# A nanobody interface with a GntR family repressor

## The starting design

The starting design is a 115-residue nanobody that sits against helices and loops of a GntR family transcriptional regulator from Bacillaceae, the repressor for the pyruvate dehydrogenase complex. All structures and binding effects described here are predicted by computation, not measured in a laboratory.

Target sequence: MHSHTVNNNSRAIKRKSLSQIVADELRKRIWTGELTFGERLLEADLSSELDISRSSLREAMQTLEYEGLVVNKARKGTFVYNFTKHDMKEINELRYLIEIPALIKTVSHITDHDIEYLKQLLDDMTRLLEEENWYKLFNLDMTFHLTLVNLCGNSRIIKTYKVIQTQIRTFLSQLEPFYAQNKTMFTQEHSMLLDAFKARDEEAVERLAKAHIKQVAVSLDFLESF

Starting nanobody: QVQLQESGGGLVQAGGSLRLSCAVSGINGTIRRMYWYRQAPGKQRELVAIININDKTLYADSAKGRFTISRDNTKNTVYLQMDNLKPEDTAVYYCNAVFRGERYWGQGTQVTVSS

Computed backbone of the complex, before any changes:
């Protein structure tokens, strides 16, 4: 069945399914700390609160389980995955091993148009940082890095990065307290990396990307258990 | 609608103490994570302290050892006890809370520490 909109504003916006909307909401609550690591998710309460069917909620939970954000423990229920500081360091190490080679490859493929788009992202990130909108800020940070990884020209690297990106995003949320005290560092790290791409300086890209990802691990070491 | 209201600010001599309060109203439920931020004239707003629903806390380096964040979940209220205040603690102090994935800010309360 073809649906044709007569209306000039009808660029078809692909509507998310109800389970996708629910999954997005639950991710948001995990990433903002409203749902804590290791917390039991009470399906009846969530289904009632969100005004949705149990089947839609289960579908969303399955998506989150596939992404590694929740775990179903037989006869005990469903829990937010209990990410430890050790888990976050392992995830960051995997990011390092995948992202650094990707960014190096991107140097030879990146266009001036791509750089202008990334500059706009960085400007938006700077504004969100000043507004203390950490949820949107970290979402744009992931878009910044994914945009660069997508340009590397290796589809297997890109697919692998996308698989782990939800977990990278999850531990990035734990760095809010660090960056709230170090706003200049956040802006400088991304600006310097973008400048290196603008210069097509492969050696600088490698050095700055390594430093940026290593700084994340250092930042985790300075945060108390939360 | 969710509203945050800070109180307890004022003028105090260096070395003195103040206790800030922030009450959250307009919700049906418990606020799980609450924050104190501050902004000094001409500076960026900075985090001071965080408290989770399980009472775990995290402090900015500038606040450690001098400031204590606490909460009363029955009143959806967060407190900031500030001891041994210094002139550089002079700022507008803002409370902030996340409820159902949304972040809400108070209007702020002025703290002025005279030398």
């Amino acid at each position: 069945m073809h649906s044709h909109t007569v209306n000039n504003n009808s660029r078809a916006i692909k509507r998310k399914s109800l389970s996708q909307i629910v999954a997005d909401e639950l991710r948001k609550r995990i990433w903002t700390g409203e749902l804590t690591f290791g917390e039991r998710l009470l399906e009846a309460d969530l289904s009632s609160e969100l005004d949705i069917s149990r089947s839609s909620l289960r579908e969303a939970m399955q998506t989150l389980e596939y992404e590694g954000l929740v775990v179903n423990k037989a006869r005990k229920g469903t829990f937010v995955y209990n990410f430890t500081k050790h888990d976050m360091k392992e995830i960051n190490e995997l990011r390092y091993l995948i992202e650094i080679p990707a960014l190096i490859k991107t140097v030879s493929h990146i266009t001036d148009h791509d750089i202008e788009y990334l500059k706009q992202l960085l400007d938006d990130m700077t504004r969100l940082l000043e507004e203390e909108n950490w949820y949107k800020l970290f979402n744009l940070d992931m878009t910044f890095h994914l945009t660069l990884v997508n340009l590397c020209g290796n589809s297997r690297i890109i697919k692998t990065y996308k698989v782990i990106q939800t977990q990278i995003r999850t531990f990035l949320s734990q760095l809010e307290p660090f960056y709230a005290q170090n706003k200049t560092m956040f802006t400088q790290e991304h600006s310097m990396l973008l400048d290196a791409f603008k210069a097509r300086d492969e050696e600088a890209v490698e050095r700055l990307a390594k430093a940026h990802i290593k700084q994340v691990a250092v930042s985790l070491d300075f945060l108390e258990s939360f | 609608q969710v509203q945050l209201q800070e109180s307890g600010g004022g003028l105090v001599q260096a070395g003195g103490s103040l206790r800030l309060s922030c009450a959250v109203s307009g919700i049906n439920g418990t606020i799980r994570r609450m924050y104190w931020y501050r902004q000094a004239p001409g500076k960026q707003r900075e985090l001071v302290a965080i408290i989770n629903i399980n009472d775990k806390t995290l402090y900015a380096d500038s606040a450690k050892g001098r400031f204590t964040i606490s909460r009363d979940n029955t009143k959806n209220t967060v407190y900031l006890q500030m001891d041994n205040l210094k002139p550089e603690d002079t700022a507008v102090y803002y409370c902030n809370a996340v409820f159902r994935g949304e972040r809400y800010w108070g209007q702020g309360t002025q703290v002025t520490v005279s030398s």

Numbering runs sequentially along each chain and follows no antibody scheme. Binder R32 in CDR1 forms a salt bridge with target E39, while R100, E102 and R103 in CDR3 pair with target E49, K28 and E176, respectively. CDR2 gathers around target P177 and F226. The framework also takes part, with Y37, R45 and W105 lying against target E132.

## CDR3 beside target K28

Round 1 changes E to Q at position 102 of the binder, and computed binding goes down. The glutamate forms a salt bridge with target K28, whereas the glutamine variant cannot be placed reliably on the target. The two side chains are similar in size, which points to the lost charge as the cause.

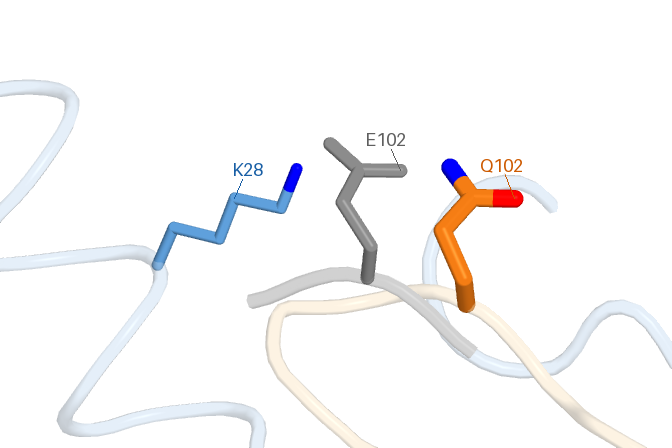
E to Q at position 102 is shown with the old side chain in gray, the new one in orange and target K28 in blue. Each close-up shows one of several predicted models, with close polar atoms joined by dashes; the discussion ignores those that don't recur across predictions.

Round 2 tries E to D at position 102, and computed binding goes up. Aspartate keeps the salt bridge to target K28, while binder R100 stops resting against the like-charged target R29. A shorter acid may hold the loop in a more favorable position. The mutation is carried forward.

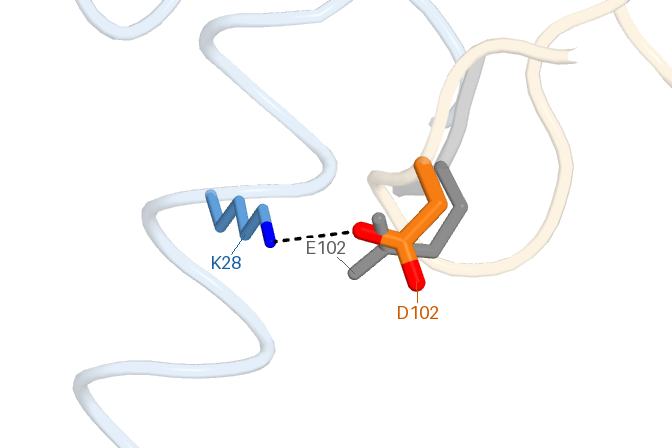
E to D at position 102 is shown beside target K28.

## The loops around target E176 and E34

Round 3 combines R to Y at position 33, N to K at position 54 and R to Y at position 103. Together they raise computed binding. Binder R33 touches target T32, G33 and F226, whereas Y33 lies against E176, P177 and F226, where the proline and phenylalanine rings plausibly suit an aromatic partner. Position 103 trades its salt bridge with target E176 for packing against N133, and position 54 loses a marginal contact with target T36. Binder R32 also shifts from target E34 and E39 to G33. No single mutation can be credited, and all three are kept.

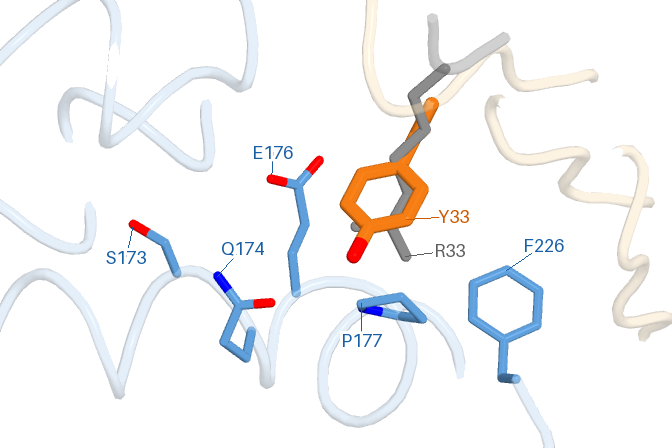
R to Y at position 33 is shown near target E176, P177 and F226, with the old binder laid onto the new pose.

With G to K at position 29 in round 4, computed binding rises. The glycine has no lasting contact with the target, but the lysine reaches target E34, lying against it and forming a salt bridge. A long, positive side chain appears to suit this acidic loop, and K29 joins the best design so far.

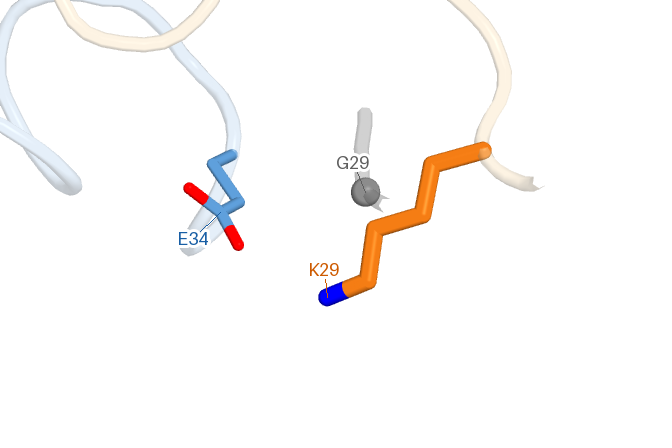
G to K at position 29 is shown beside target E34.

Round 5 changes F to Y at position 99, which lowers computed binding. Either ring rests against target E34, but in the variant binder K29 no longer does. The added hydroxyl may disturb the arrangement around this shared glutamate. F99 stays.

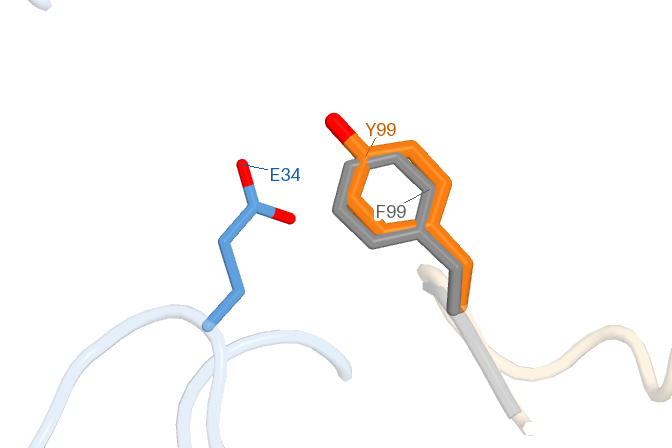
F to Y at position 99 is shown beside target E34.

## CDR1 against target W31 to G33

In round 6, R to Q at position 32 leaves computed binding about level. The arginine hydrogen bonds to the backbone of target W31 and touches G33. Glutamine bonds to the backbone of G33 instead and lies against T32 and G33. A positive charge therefore seems dispensable here, but with no gain, R32 is retained.

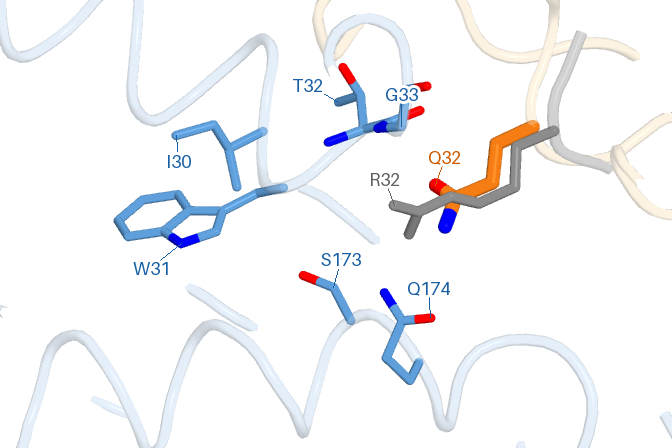
R to Q at position 32 is shown near target W31, T32 and G33.

Round 7 makes the mutation R to V at position 32, and computed binding falls sharply. Valine touches target T32 and G33, but its side chain cannot donate a hydrogen bond. Packing is also lost between binder K29 and target E34, and between binder Y35 and target E176. Taken with the glutamine result, this suggests that the site favors a polar side chain long enough to reach the target backbone. The valine is discarded.

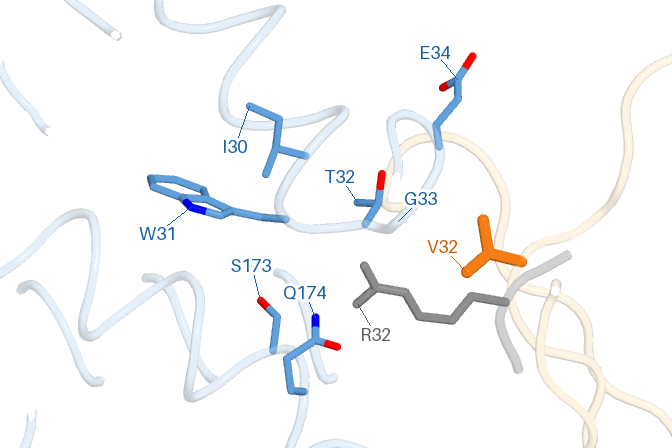
R to V at position 32 is shown near target W31, T32, G33 and E34.

## CDR2 and the neighboring loops

Round 8 introduces T to L at position 57, and computed binding drops. Both residues only graze target F226, so the local contacts do not explain the result. Farther away, binder R45 gains a backbone hydrogen bond to target K183, while binder K29 and Y33 lose their packing against target E34 and E176, respectively. The effect may be indirect, and T57 stays.

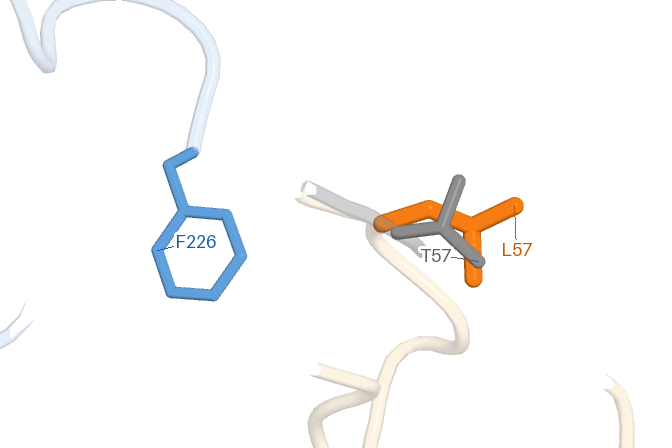
T to L at position 57 is shown near target F226, with the old binder laid onto the new pose.

Round 9 brings together R to E at position 32, N to Y at position 52 and R to K at position 100. Computed binding goes down steeply. In the best design so far, R32 bonds to the backbone of target W31, N52 touches target F226, and R100 forms salt bridges with target E34 and E49. The variant yields no dependable model of the complex and is set aside. An acid facing backbone carbonyls could be unfavorable, as could the added bulk or the loss of arginine's broad charged group, but these effects cannot be separated.

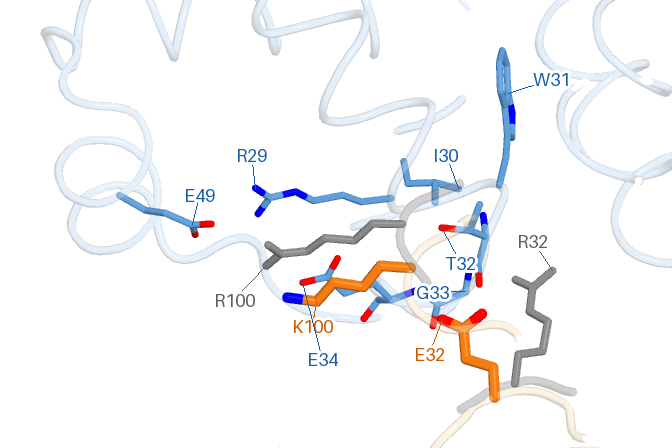
R to K at position 100 and R to E at position 32 are shown near target R29, W31, E34 and E49, with the variant laid onto the earlier design's pose.

Round 10 combines Y to F at position 59, F to L at position 99 and G to D at position 101, and computed binding is essentially unchanged. Position 59 keeps its hydrogen bond to target Q181, which is made through the binder backbone. Where G101 only brushes the target, D101 forms a salt bridge with K28 and lies against Y135. Binder R32 and R100 gain salt bridges to target E176 and E25, respectively. However, positions 99 and 29 lose their packing against target E34, and R32 leaves target W31 and G33. Gains and losses may cancel, and none of these mutations is kept.

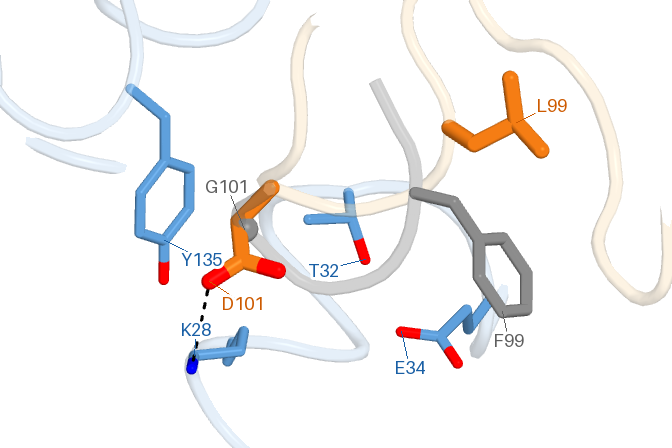
G to D at position 101 and F to L at position 99 are shown with target K28, T32, E34 and Y135.

## The tyrosines facing target E176 and P177

Round 11 changes Y to S at position 33, sending computed binding far down. The tyrosine spans target E176, P177 and F226, while the serine variant has no reliably predicted placement. Serine retains a hydroxyl but lacks the ring, so the reach and broad surface of tyrosine are probably what count. Y33 remains.

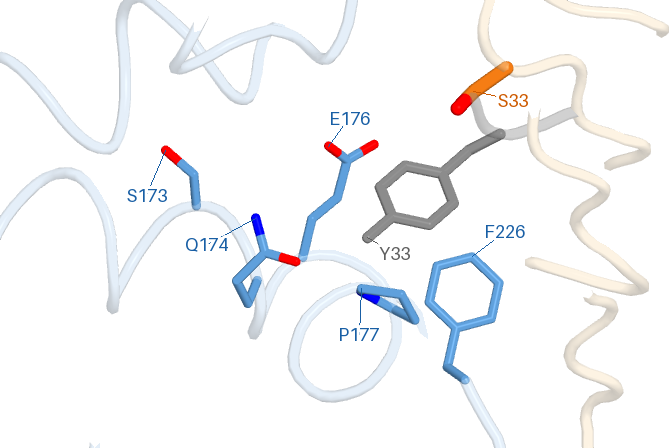
Y to S at position 33 is shown near target E176, P177 and F226.

In round 12, R to K at position 32, Y to A at position 33 and Y to G at position 103 produce a large fall in computed binding. Beforehand, binder R32 meets target W31 and G33, and Y33 covers the patch around target P177. Binder Y103 lies along target N133, W134 and Y135, hydrogen bonding to the Y135 backbone and to E176. How the variant would sit is uncertain, and it is dropped. Given the serine result, losing the ring at position 33 might be enough, so the cost of the other mutations is unknown.

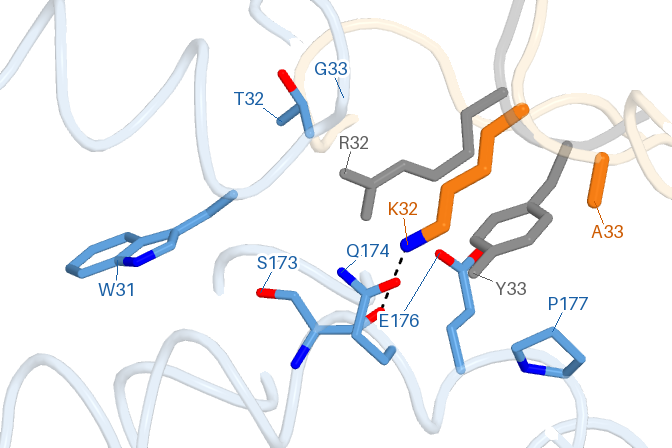
R to K at position 32 and Y to A at position 33 are shown near target W31, G33, E176 and P177.

Round 13 tests Y to L at position 35, and computed binding goes down by a wide margin. The tyrosine both rests against target E176 and hydrogen bonds to it, whereas no trustworthy arrangement emerges with leucine. A shorter, nonpolar side chain is presumably a poor partner for this carboxylate. Y35 is kept.

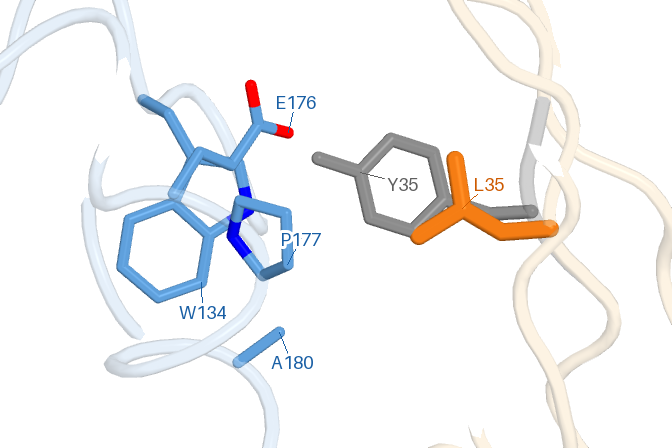
Y to L at position 35 is shown near target W134, E176, P177 and A180.

## The CDR1 backbone

With I to P at position 31 in round 14, computed binding goes up. Neither residue holds a contact with the target. Binder K29 exchanges its salt bridge with target E34 for a hydrogen bond to that residue's backbone, and binder Y103 gains packing against target E176. Proline restricts backbone motion and may steady CDR1, although the contacts cannot establish this. The mutation is carried forward.

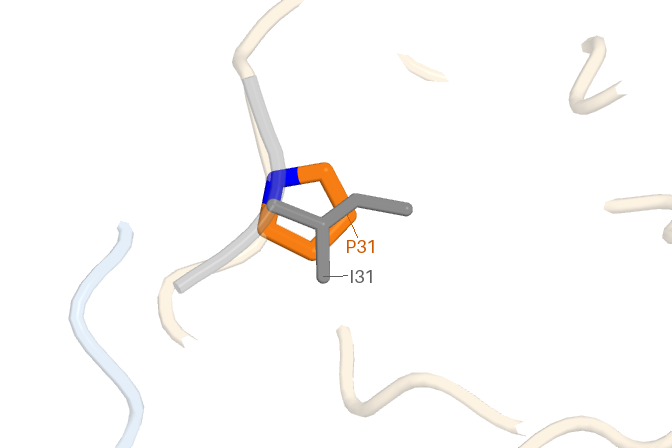
I to P at position 31 is shown, with no target residue close enough to be drawn.

## The whole interface

The best design overall comes from round 14, with a confidently predicted interface and computed binding far above that of the start. Its new residues are K29, P31, Y33, K54, D102 and Y103.

Final nanobody: QVQLQESGGGLVQAGGSLRLSCAVSGINKTPRYMYWYRQAPGKQRELVAIINIKDKTLYADSAKGRFTISRDNTKNTVYLQMDNLKPEDTAVYYCNAVFRGDYYWGQGTQVTVSS

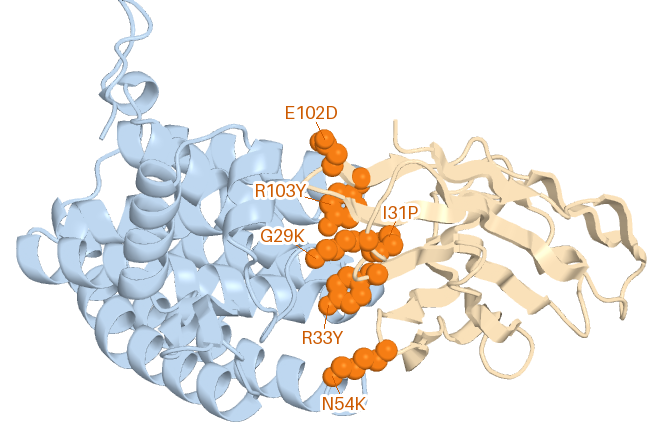
The final complex is shown with the target in pale blue, the binder in pale orange and the side chains that differ from the start as orange spheres.

The predictions favor a binder that surrounds target E176 with tyrosines. Y33 extends over target P177 and F226, Y35 supplies a hydrogen bond, and Y103 supplies another while lying along target N133 to Y135. Near target E34, E39 and E49, they favor the positive side chains of binder K29 and R100, with phenylalanine at position 99. Position 32 suits a long hydrogen bond donor such as arginine or glutamine. Proline is preferred at position 31 and aspartate at position 102, although neither has a steady target contact in the final model. CDR2 packing around target F226 and framework contacts with target E132, A180 and Q181 complete the interface.

The changes to avoid, because they lower predicted binding, are removing the ring at position 33 or 35 and placing valine at 32, and to a lesser degree glutamine at 102, tyrosine at 99 and leucine at 57.